Client: The target is the archaeal UPF0237 protein NAS2_0015.

Target sequence: MGDEDKAVIMVMGADRIGIVAGIAEALAEDNVNIVDLASTKMSDLFVMVLLADLSSAKEDISSLKSRLEARGRELGVQVVTYHYNIFKVMHKV

Starting minibinder: HRKRYRVHYQLVYRRYDDDGNVVEKRIMVDETVLIDAENEEEAERELLRVQRGKFVEAAKEHAELASQAPGTHTLRVEIESLELDANN

Structure prediction before any mutation:
């Protein structure tokens, strides 16, 4: 499993019980596997980070990003998606 | 050339306090499955694929727990053992 096949997905917004399930279902529909999930609640702010494996994904990360952003709007939260390589390239010269 | 692996895994929920101590732990799934794969790395990837639906259901329970209690909440696939199946 190469690092270039991973994405970091961040979700932020009001505390909405359905948001985690909705994002997890959207990823599953695209054959995206969740490797790790962490969430926290700071006062009334919900924050979640998911590490996802895209190696079997039905669509490219650009299309996934758009679909997740649309799903976030339906659920009233902000969803941001980054390719994992962005976090690794900072070390290259 | 494909091999058969016996994979024991858990889906583990944890809640941490602000100091990073685990204050709650739940094993939401505890299973052993047989997976055909070319190597251990592929077996781990295939495990995630095969058990995707169980992760989705565990994530729903995670969301309920996270909405009701303070702290940081994690849900993680943890492979307890991954061994070639000698009894194929």
């Amino acid at each position: 499993m190469g690092d270039e096949d991973k994405a970091v997905i961040m979700v932020m917004g009001a505390d909405r019980i359905g948001i985690v399930a909705g994002i997890a279902e959207a990823l599953a529909e695209d054959n995206v596997n969740i490797v790790d999930l962490a969430s926290t609640k700071m006062s009334d702010l919900f924050v979640m980070v998911l590490l996802a494996d895209l190696s079997s994904a039905k669509e490219d990360i650009s299309s996934l990003k758009s679909r997740l952003e649309a799903r976030g709007r339906e659920l009233g939260v902000q969803v941001v998606t980054y390719h994992y390589n962005i976090f690794k390239v900072m070390h290259k010269v | 050339h494909r091999k058969r692996y016996r994979v024991h895994y858990q889906l583990v929920y944890r809640r941490y306090d602000d100091d990073g101590n685990v204050v709650e732990k739940r094993i939401m799934v505890d299973e052993t499955v047989l997976i055909d794969a070319e190597n251990e790395e592929e077996a781990e990837r295939e495990l995630l694929r095969v058990q995707r639906g169980k992760f989705v259901e565990a994530a729903k329970e995670h969301a309920e727990l996270a909405s009701q209690a303070p702290g940081t909440h994690t849900l993680r696939v943890e492979i307890e053992s991954l061994e070639l199946d000698a009894n194929n």

Consultant: Every structure and binding effect we discuss is a computational prediction rather than a measurement.

Client: The first round is L48R. Stronger binder, weaker binder, or no change?

Consultant: No real change is predicted. Leu48, on the binder's first helix, rests against the target's Asn33. Arginine keeps that contact and also reaches Val35, so its long stem may be standing in for leucine. The starting design remains the parent sequence.

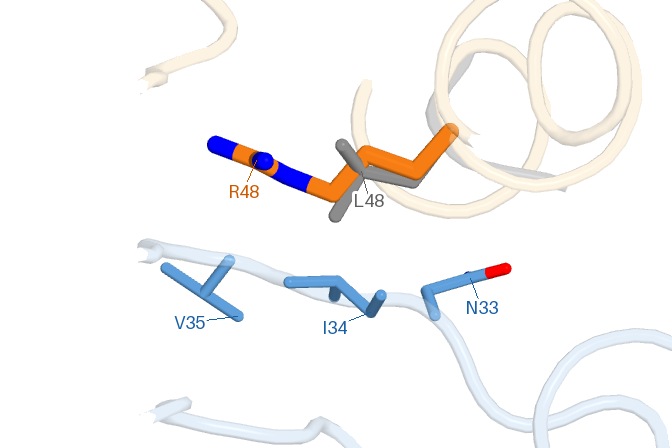
L48R beside target Asn33, Ile34 and Val35, with the old side chain gray, the new one orange and target residues blue. Each close-up shows one of several predicted models, with close polar atoms joined by dashes; only those that persist from model to model count as bonds in the text.

Client: Is R45A+H73Y neutral as far as binding goes?

Consultant: No, it's predicted to be detrimental, so we drop it. Binder position 45, on the helix, only grazes the target with either residue. Position 73, on the binder's third strand, keeps its backbone pairing with target Ser39. However, binder His62 loses its packing on target Leu37 and its hydrogen bond to Ser39. This round can't separate the two mutations.

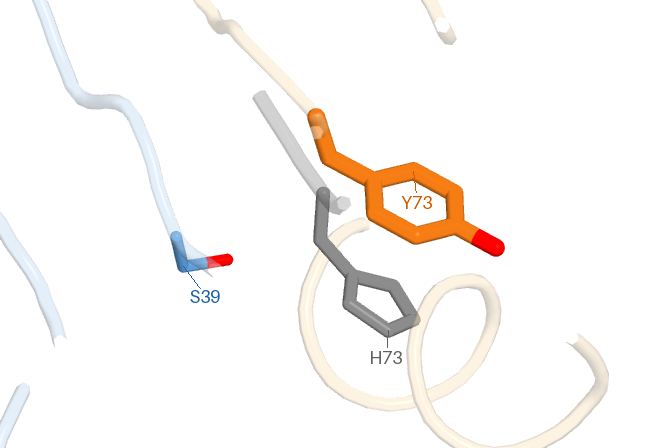
H73Y shown with target Ser39.

Client: Does R45A+E64P strengthen the binder's hold on the target?

Consultant: No, predicted binding stays roughly where it was, and the parent sequence stands. Ala45 has no lasting target contact, Pro64 gives up glutamate's contact with target Ile17, and binder Val56 leaves target Ala24. These contacts seem dispensable, although proline is usually awkward in a helix.

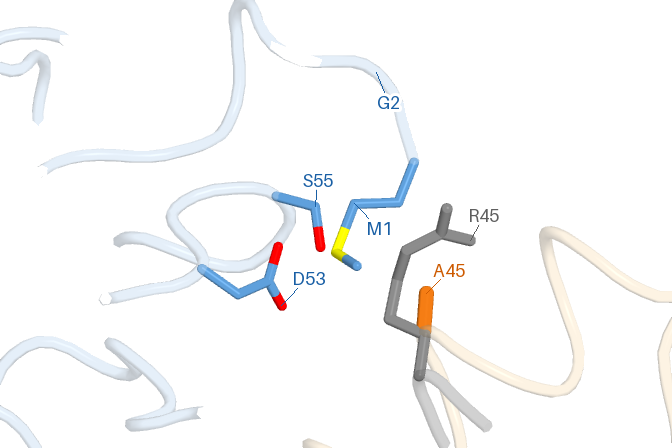
R45A shown with target Met1, Gly2, Asp53 and Ser55.

Client: Which bin does H73Y alone go in: stronger, weaker or unchanged?

Consultant: Weaker, by prediction, so it isn't kept. The backbone pairing survives, and binder Gly71 and Thr72 gain hydrogen bonds to target Lys41 and Thr40. Yet binder His62 again loses target Leu37 and Ser39. Tyrosine at 73 is enough to cause that loss, perhaps because its larger ring disturbs how the helix sits beside the strand.

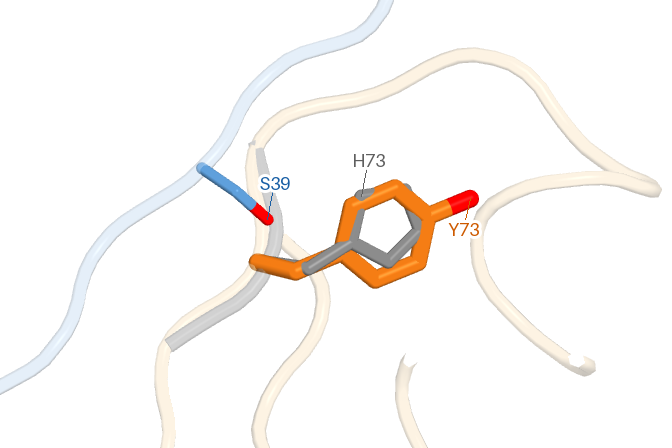
H73Y shown with target Ser39.

Client: Is F55L a neutral change?

Consultant: No, it's expected to hurt binding, and we keep phenylalanine. From the binder's helix, Phe55 lies against Ile34 and Leu37 on a target strand. Leucine only brushes Ile34. It is still hydrophobic, but apparently lacks the reach to cover this patch.

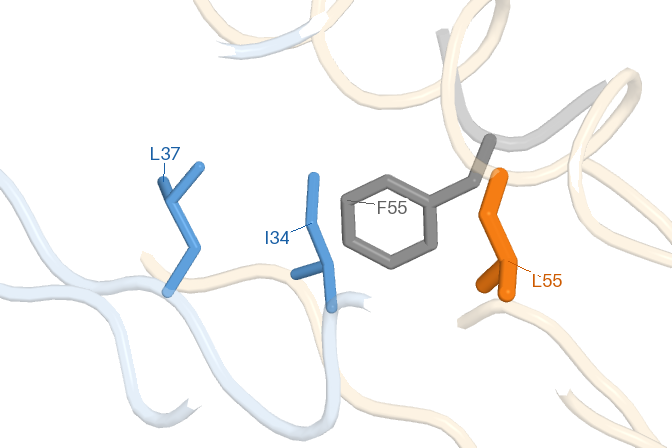
F55L shown with target Ile34 and Leu37.

Client: Does A63M+A66K tighten the hold?

Consultant: No, predicted binding gets far weaker, and the pair is discarded. In the parent sequence's helix, Ala63 sits against target Val20, while Ala66 is just within reach of target Ser39 and Lys41. The variant has no reliable placement on the target, so its contacts can't be read. Crowding or charge repulsion is conceivable, but neither mutation can be singled out.

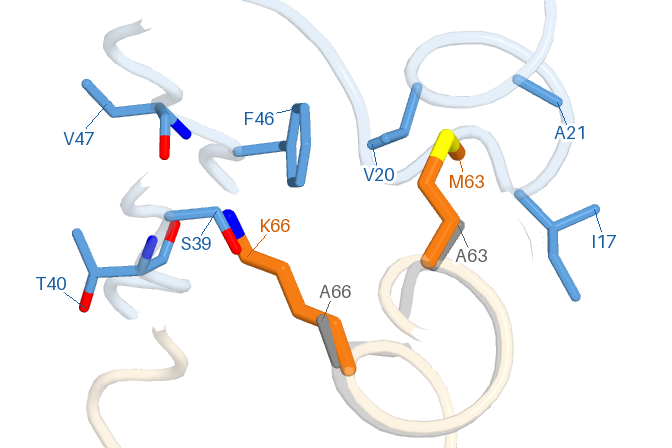
A63M+A66K laid onto the earlier design's pose, with target residues including Val20, Ser39 and Phe46.

Client: How would you sort A63D: stronger, weaker or no change?

Consultant: Stronger in the prediction, and it becomes the parent sequence. Alanine simply touched target Val20. Aspartate keeps that contact, adds Gly18, and hydrogen-bonds to the backbone of Val20 and Ala21. A target helix begins there, and a helix's first turn has free backbone NH groups and a partial positive charge, so the carboxylate probably caps it. Binder Leu75 also settles against target Leu37, and binder Val77 pairs with the backbone of target Val35.

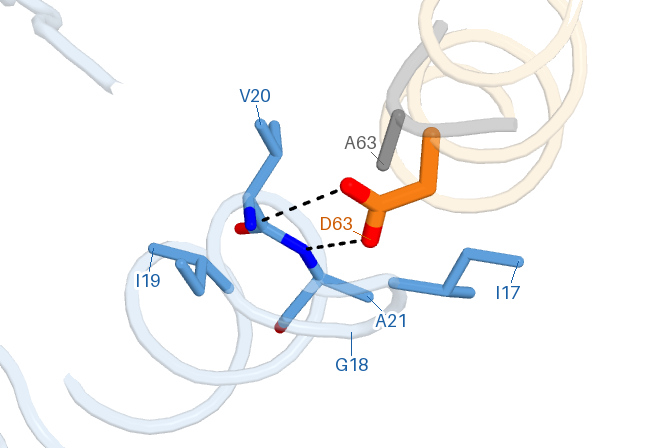
A63D shown with target residues Ile17 through Ala21.

Client: With Asp63 in place, is L48R neutral?

Consultant: No, here it's predicted to be detrimental, and we leave it out. Binder Leu48 now touches both Asn33 and Asp53 of the target, and arginine keeps only Asn33. Binder Ser67 gains a backbone hydrogen bond to target Lys41, but binder Val77 loses its strand pairing. A mutation tolerated earlier can become costly, perhaps because leucine now contributes more.

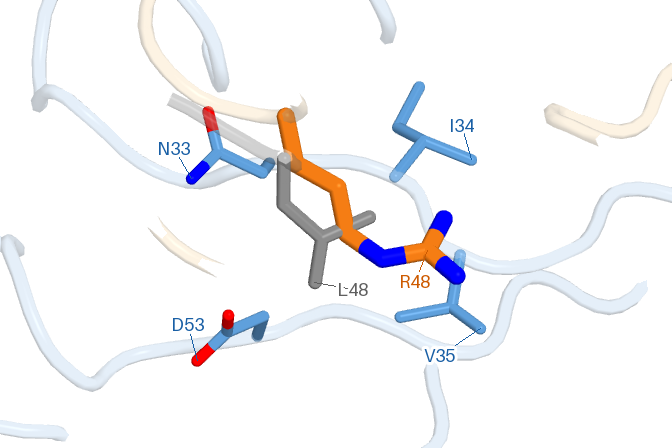
L48R shown with target Asn33, Ile34, Val35 and Asp53.

Client: Does L48I strengthen binding?

Consultant: No, it's modelled as weaker, so leucine stays. Isoleucine holds target Asn33 but misses Asp53, and binder Leu75 stops packing on target Leu37. The two side chains are the same size, so shape is the likely issue: isoleucine branches next to the backbone, which suits a helix less well.

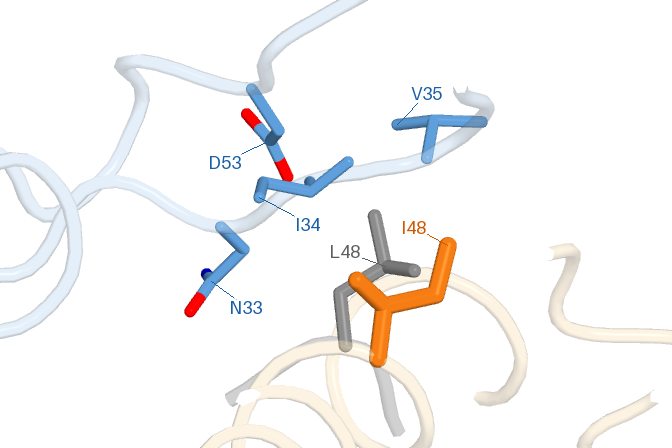
L48I shown with target Asn33, Ile34, Val35 and Asp53.

Client: Stronger, weaker or unchanged for L48I+L75M?

Consultant: Much weaker, the prediction says, and neither is carried forward. Binder Ile48 again misses target Asp53. On the binder's strand, Met75 keeps leucine's backbone pairing and packing with target Leu37, but binder Val77 loses its pairing with target Val35. The drop exceeds that of L48I alone, suggesting methionine adds a cost here, though the contacts don't clearly show why.

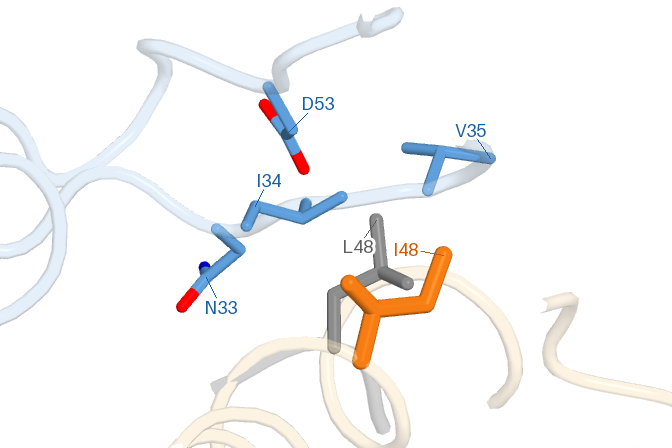
L48I shown with target Asn33, Ile34, Val35 and Asp53.

Client: Is V77S neutral for binding?

Consultant: Yes, about neutral as predicted, so the parent sequence is unchanged. Valine on the binder's strand pairs with the backbone of target Val35, whereas serine only skims Val35 and Asp36. Binder Phe55 also loses target Leu37. Since these losses are tolerated, the missing Val77 pairing probably doesn't explain the earlier setbacks by itself.

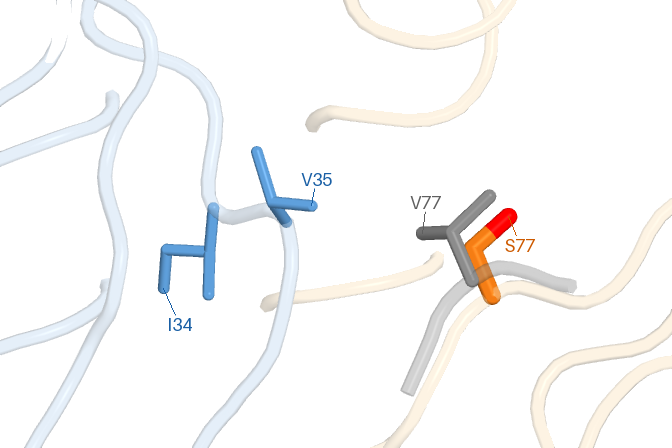
V77S shown with target Ile34 and Val35.

Client: Does E41W+L48T give a firmer grip?

Consultant: No, the computed grip is far weaker, and we drop both. Glu41, on the binder's helix, touches target Met1 and hydrogen-bonds to its backbone, while tryptophan hardly meets it. Binder Thr48 gains a hydrogen bond to target Asn33 but loses Asp53. Binder Phe55 and Leu75 both stop packing on target Leu37, and the Val77 pairing goes too. The loosening is widespread, and the blame can't be divided.

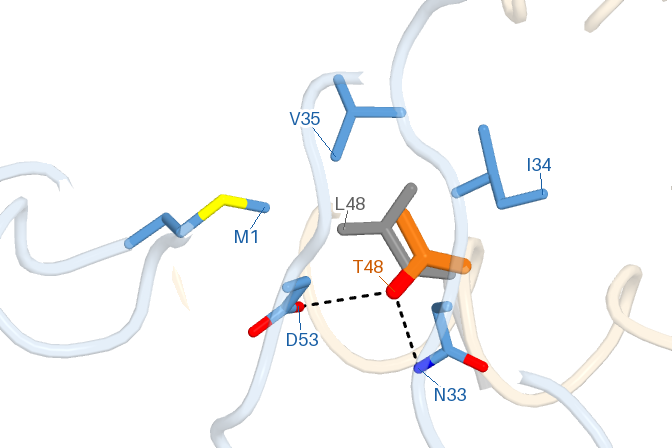
L48T shown with target Met1, Asn33, Ile34, Val35 and Asp53.

Client: Where does H62Y fall: stronger, weaker or no change?

Consultant: It's predicted to be far stronger, and becomes the parent sequence. At this point His62, on the binder's helix, lies against target Val20 and Leu37. Tyrosine keeps both, packs against Ser39, and hydrogen-bonds to that serine's side chain and backbone. Binder Ser67 also gains a backbone hydrogen bond to target Lys41. Tyrosine seems to suit both aspects of the site, offering a ring to the hydrophobic residues and a hydroxyl to the polar strand edge.

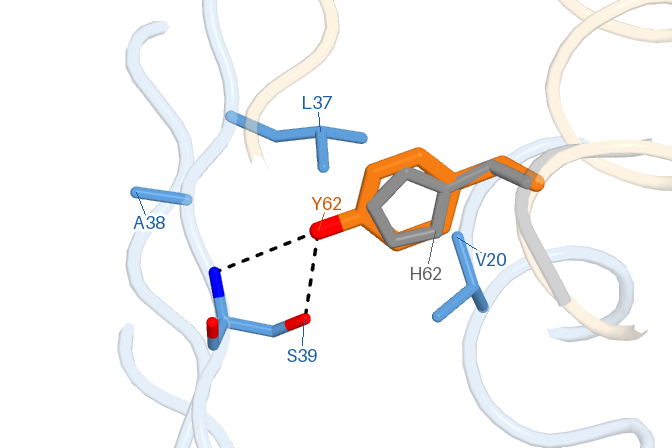
H62Y shown with target Val20, Leu37, Ala38 and Ser39.

Client: Is L48R+S81Q a neutral change?

Consultant: No, it's predicted to be harmful, so the parent sequence stays. Binder Arg48 keeps leucine's contacts with target Asn33 and Val35 and forms a salt bridge with Asp53, but it also approaches the positive target Lys6. Binder Glu41, Arg45 and Leu75 lose packing on target Met1, Ser55 and Leu37, respectively. Position 81, on the binder's strand, makes no lasting contact either way. That makes arginine the likelier cause, though it isn't isolated here.

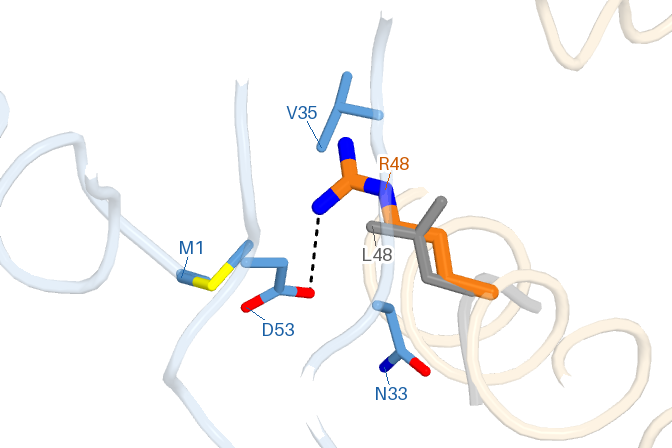
L48R shown with target Met1, Asn33, Val35 and Asp53.

Client: Does R52V strengthen the hold?

Consultant: No, binding is expected to be far weaker, and arginine stays. From the binder's helix, Arg52 lies against target Ala28 and Asn31 and hydrogen-bonds to Asn31 and Asn33. Short, nonpolar valine retains only Ala28, and binder Arg45 and Leu48 lose some packing as well. Binder Val56 and Ala59 gain contacts on the target helix, but those apparently can't replace arginine's polar anchor.

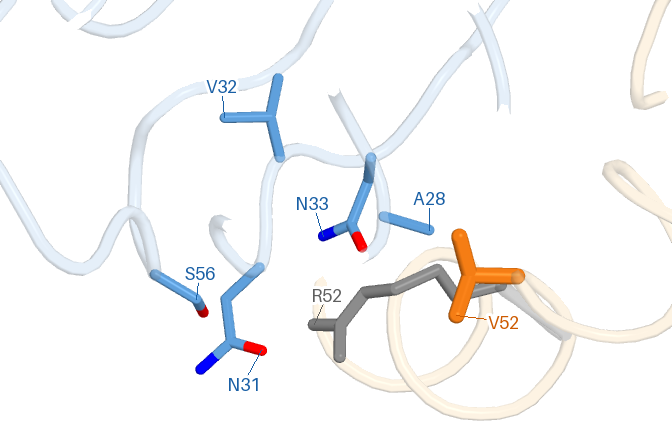
R52V shown with target Ala28, Asn31, Val32, Asn33 and Ser56.

Client: Sort D63E+A66R: stronger, weaker or no change?

Consultant: Stronger, according to the prediction, and the pair enters the parent sequence. Binder Glu63 keeps aspartate's hydrogen bonds to the target backbone at Gly18, Val20 and Ala21, adds Ile19, and packs on Ile17. Binder Ala66 only grazed target Lys41, whereas arginine forms a salt bridge with Asp15, hydrogen-bonds to the backbone of Arg16 and rests on Phe46. The gain comes despite Arg66 lying near the like-charged Lys41, and binder Tyr62 losing its packing on target Ser39. Both longer side chains plausibly help, but neither is tested alone.

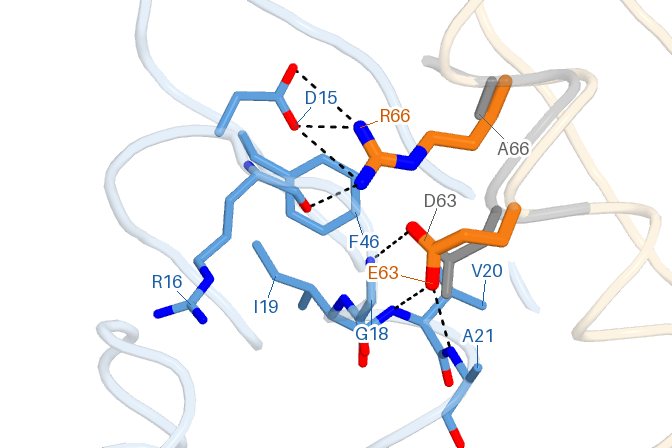
D63E+A66R shown with target Asp15, Arg16, Gly18 through Ala21, and Phe46.

Client: Is F55M+R66D neutral?

Consultant: No, it's predicted to be detrimental, and we keep neither. Binder Met55 touches target Ile34 as phenylalanine does. Binder Asp66 forms a salt bridge with target Lys41 and a hydrogen bond to Ser39, but gives up Asp15, Arg16 and Phe46, while binder Glu63 loses target Ile17. Arginine's partners may be worth more than pairing with Lys41, though methionine could also contribute to the drop.

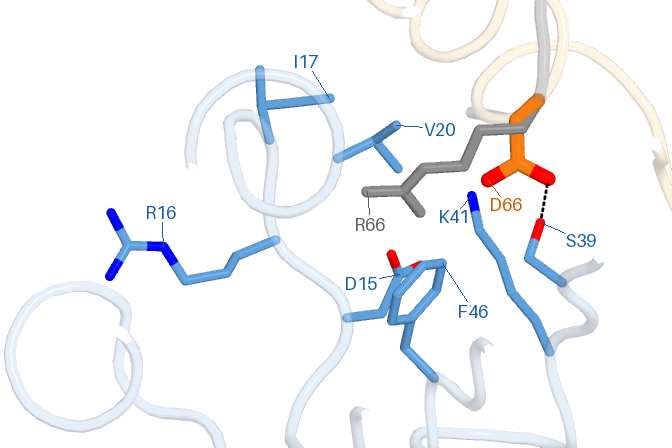
R66D shown with target residues including Asp15, Arg16, Ser39, Lys41 and Phe46.

Client: Which design is best overall?

Consultant: The one carrying H62Y+A63E+A66R relative to the start. It is predicted to bind far better than the starting design, with a confidently modelled interface.

Final sequence: HRKRYRVHYQLVYRRYDDDGNVVEKRIMVDETVLIDAENEEEAERELLRVQRGKFVEAAKEYEELRSQAPGTHTLRVEIESLELDANN

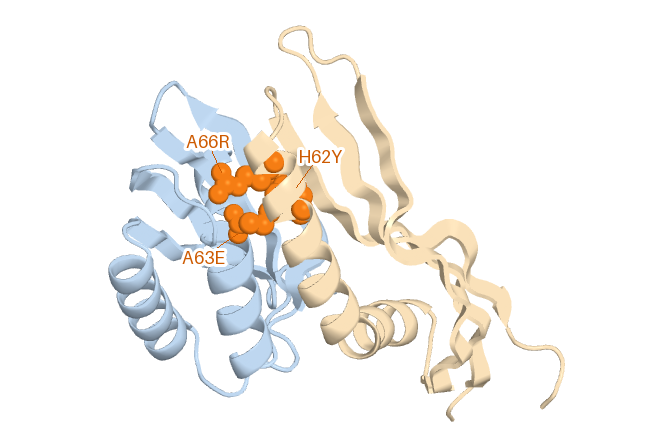
The whole final complex, with the target pale blue, the binder pale orange and the side chains that differ from the start as orange spheres.

Client: So what does this target want from a binder?

Consultant: The predictions favor a strand and a helix working together. The binder's strand, through His73, Leu75 and Val77, pairs with the target backbone at Ser39, Leu37 and Val35, while binder Arg76 forms a salt bridge with target Asp36.

On the binder's helix, they favor tyrosine at 62, covering target Val20 and Leu37 and bonding to Ser39, and an acidic side chain at 63 to cap the target helix. The best version combines Glu63 with Arg66, which reaches target Asp15, Arg16 and Phe46. Elsewhere on the helix, they favor leucine at 48, arginine at 52 for target Asn31 and Asn33, and phenylalanine at 55 for target Ile34. Binder Lys60 keeps a salt bridge with target Glu25, though its value is untested.

Binder positions 45, 64 and 77 look more forgiving. The predictions argue against tyrosine at 73, leucine at 55, valine at 52, replacing Leu48, and combining Met63 with Lys66. They also caution against judging a mutation by one new salt bridge or hydrogen bond, since several variants gain one and still fare worse.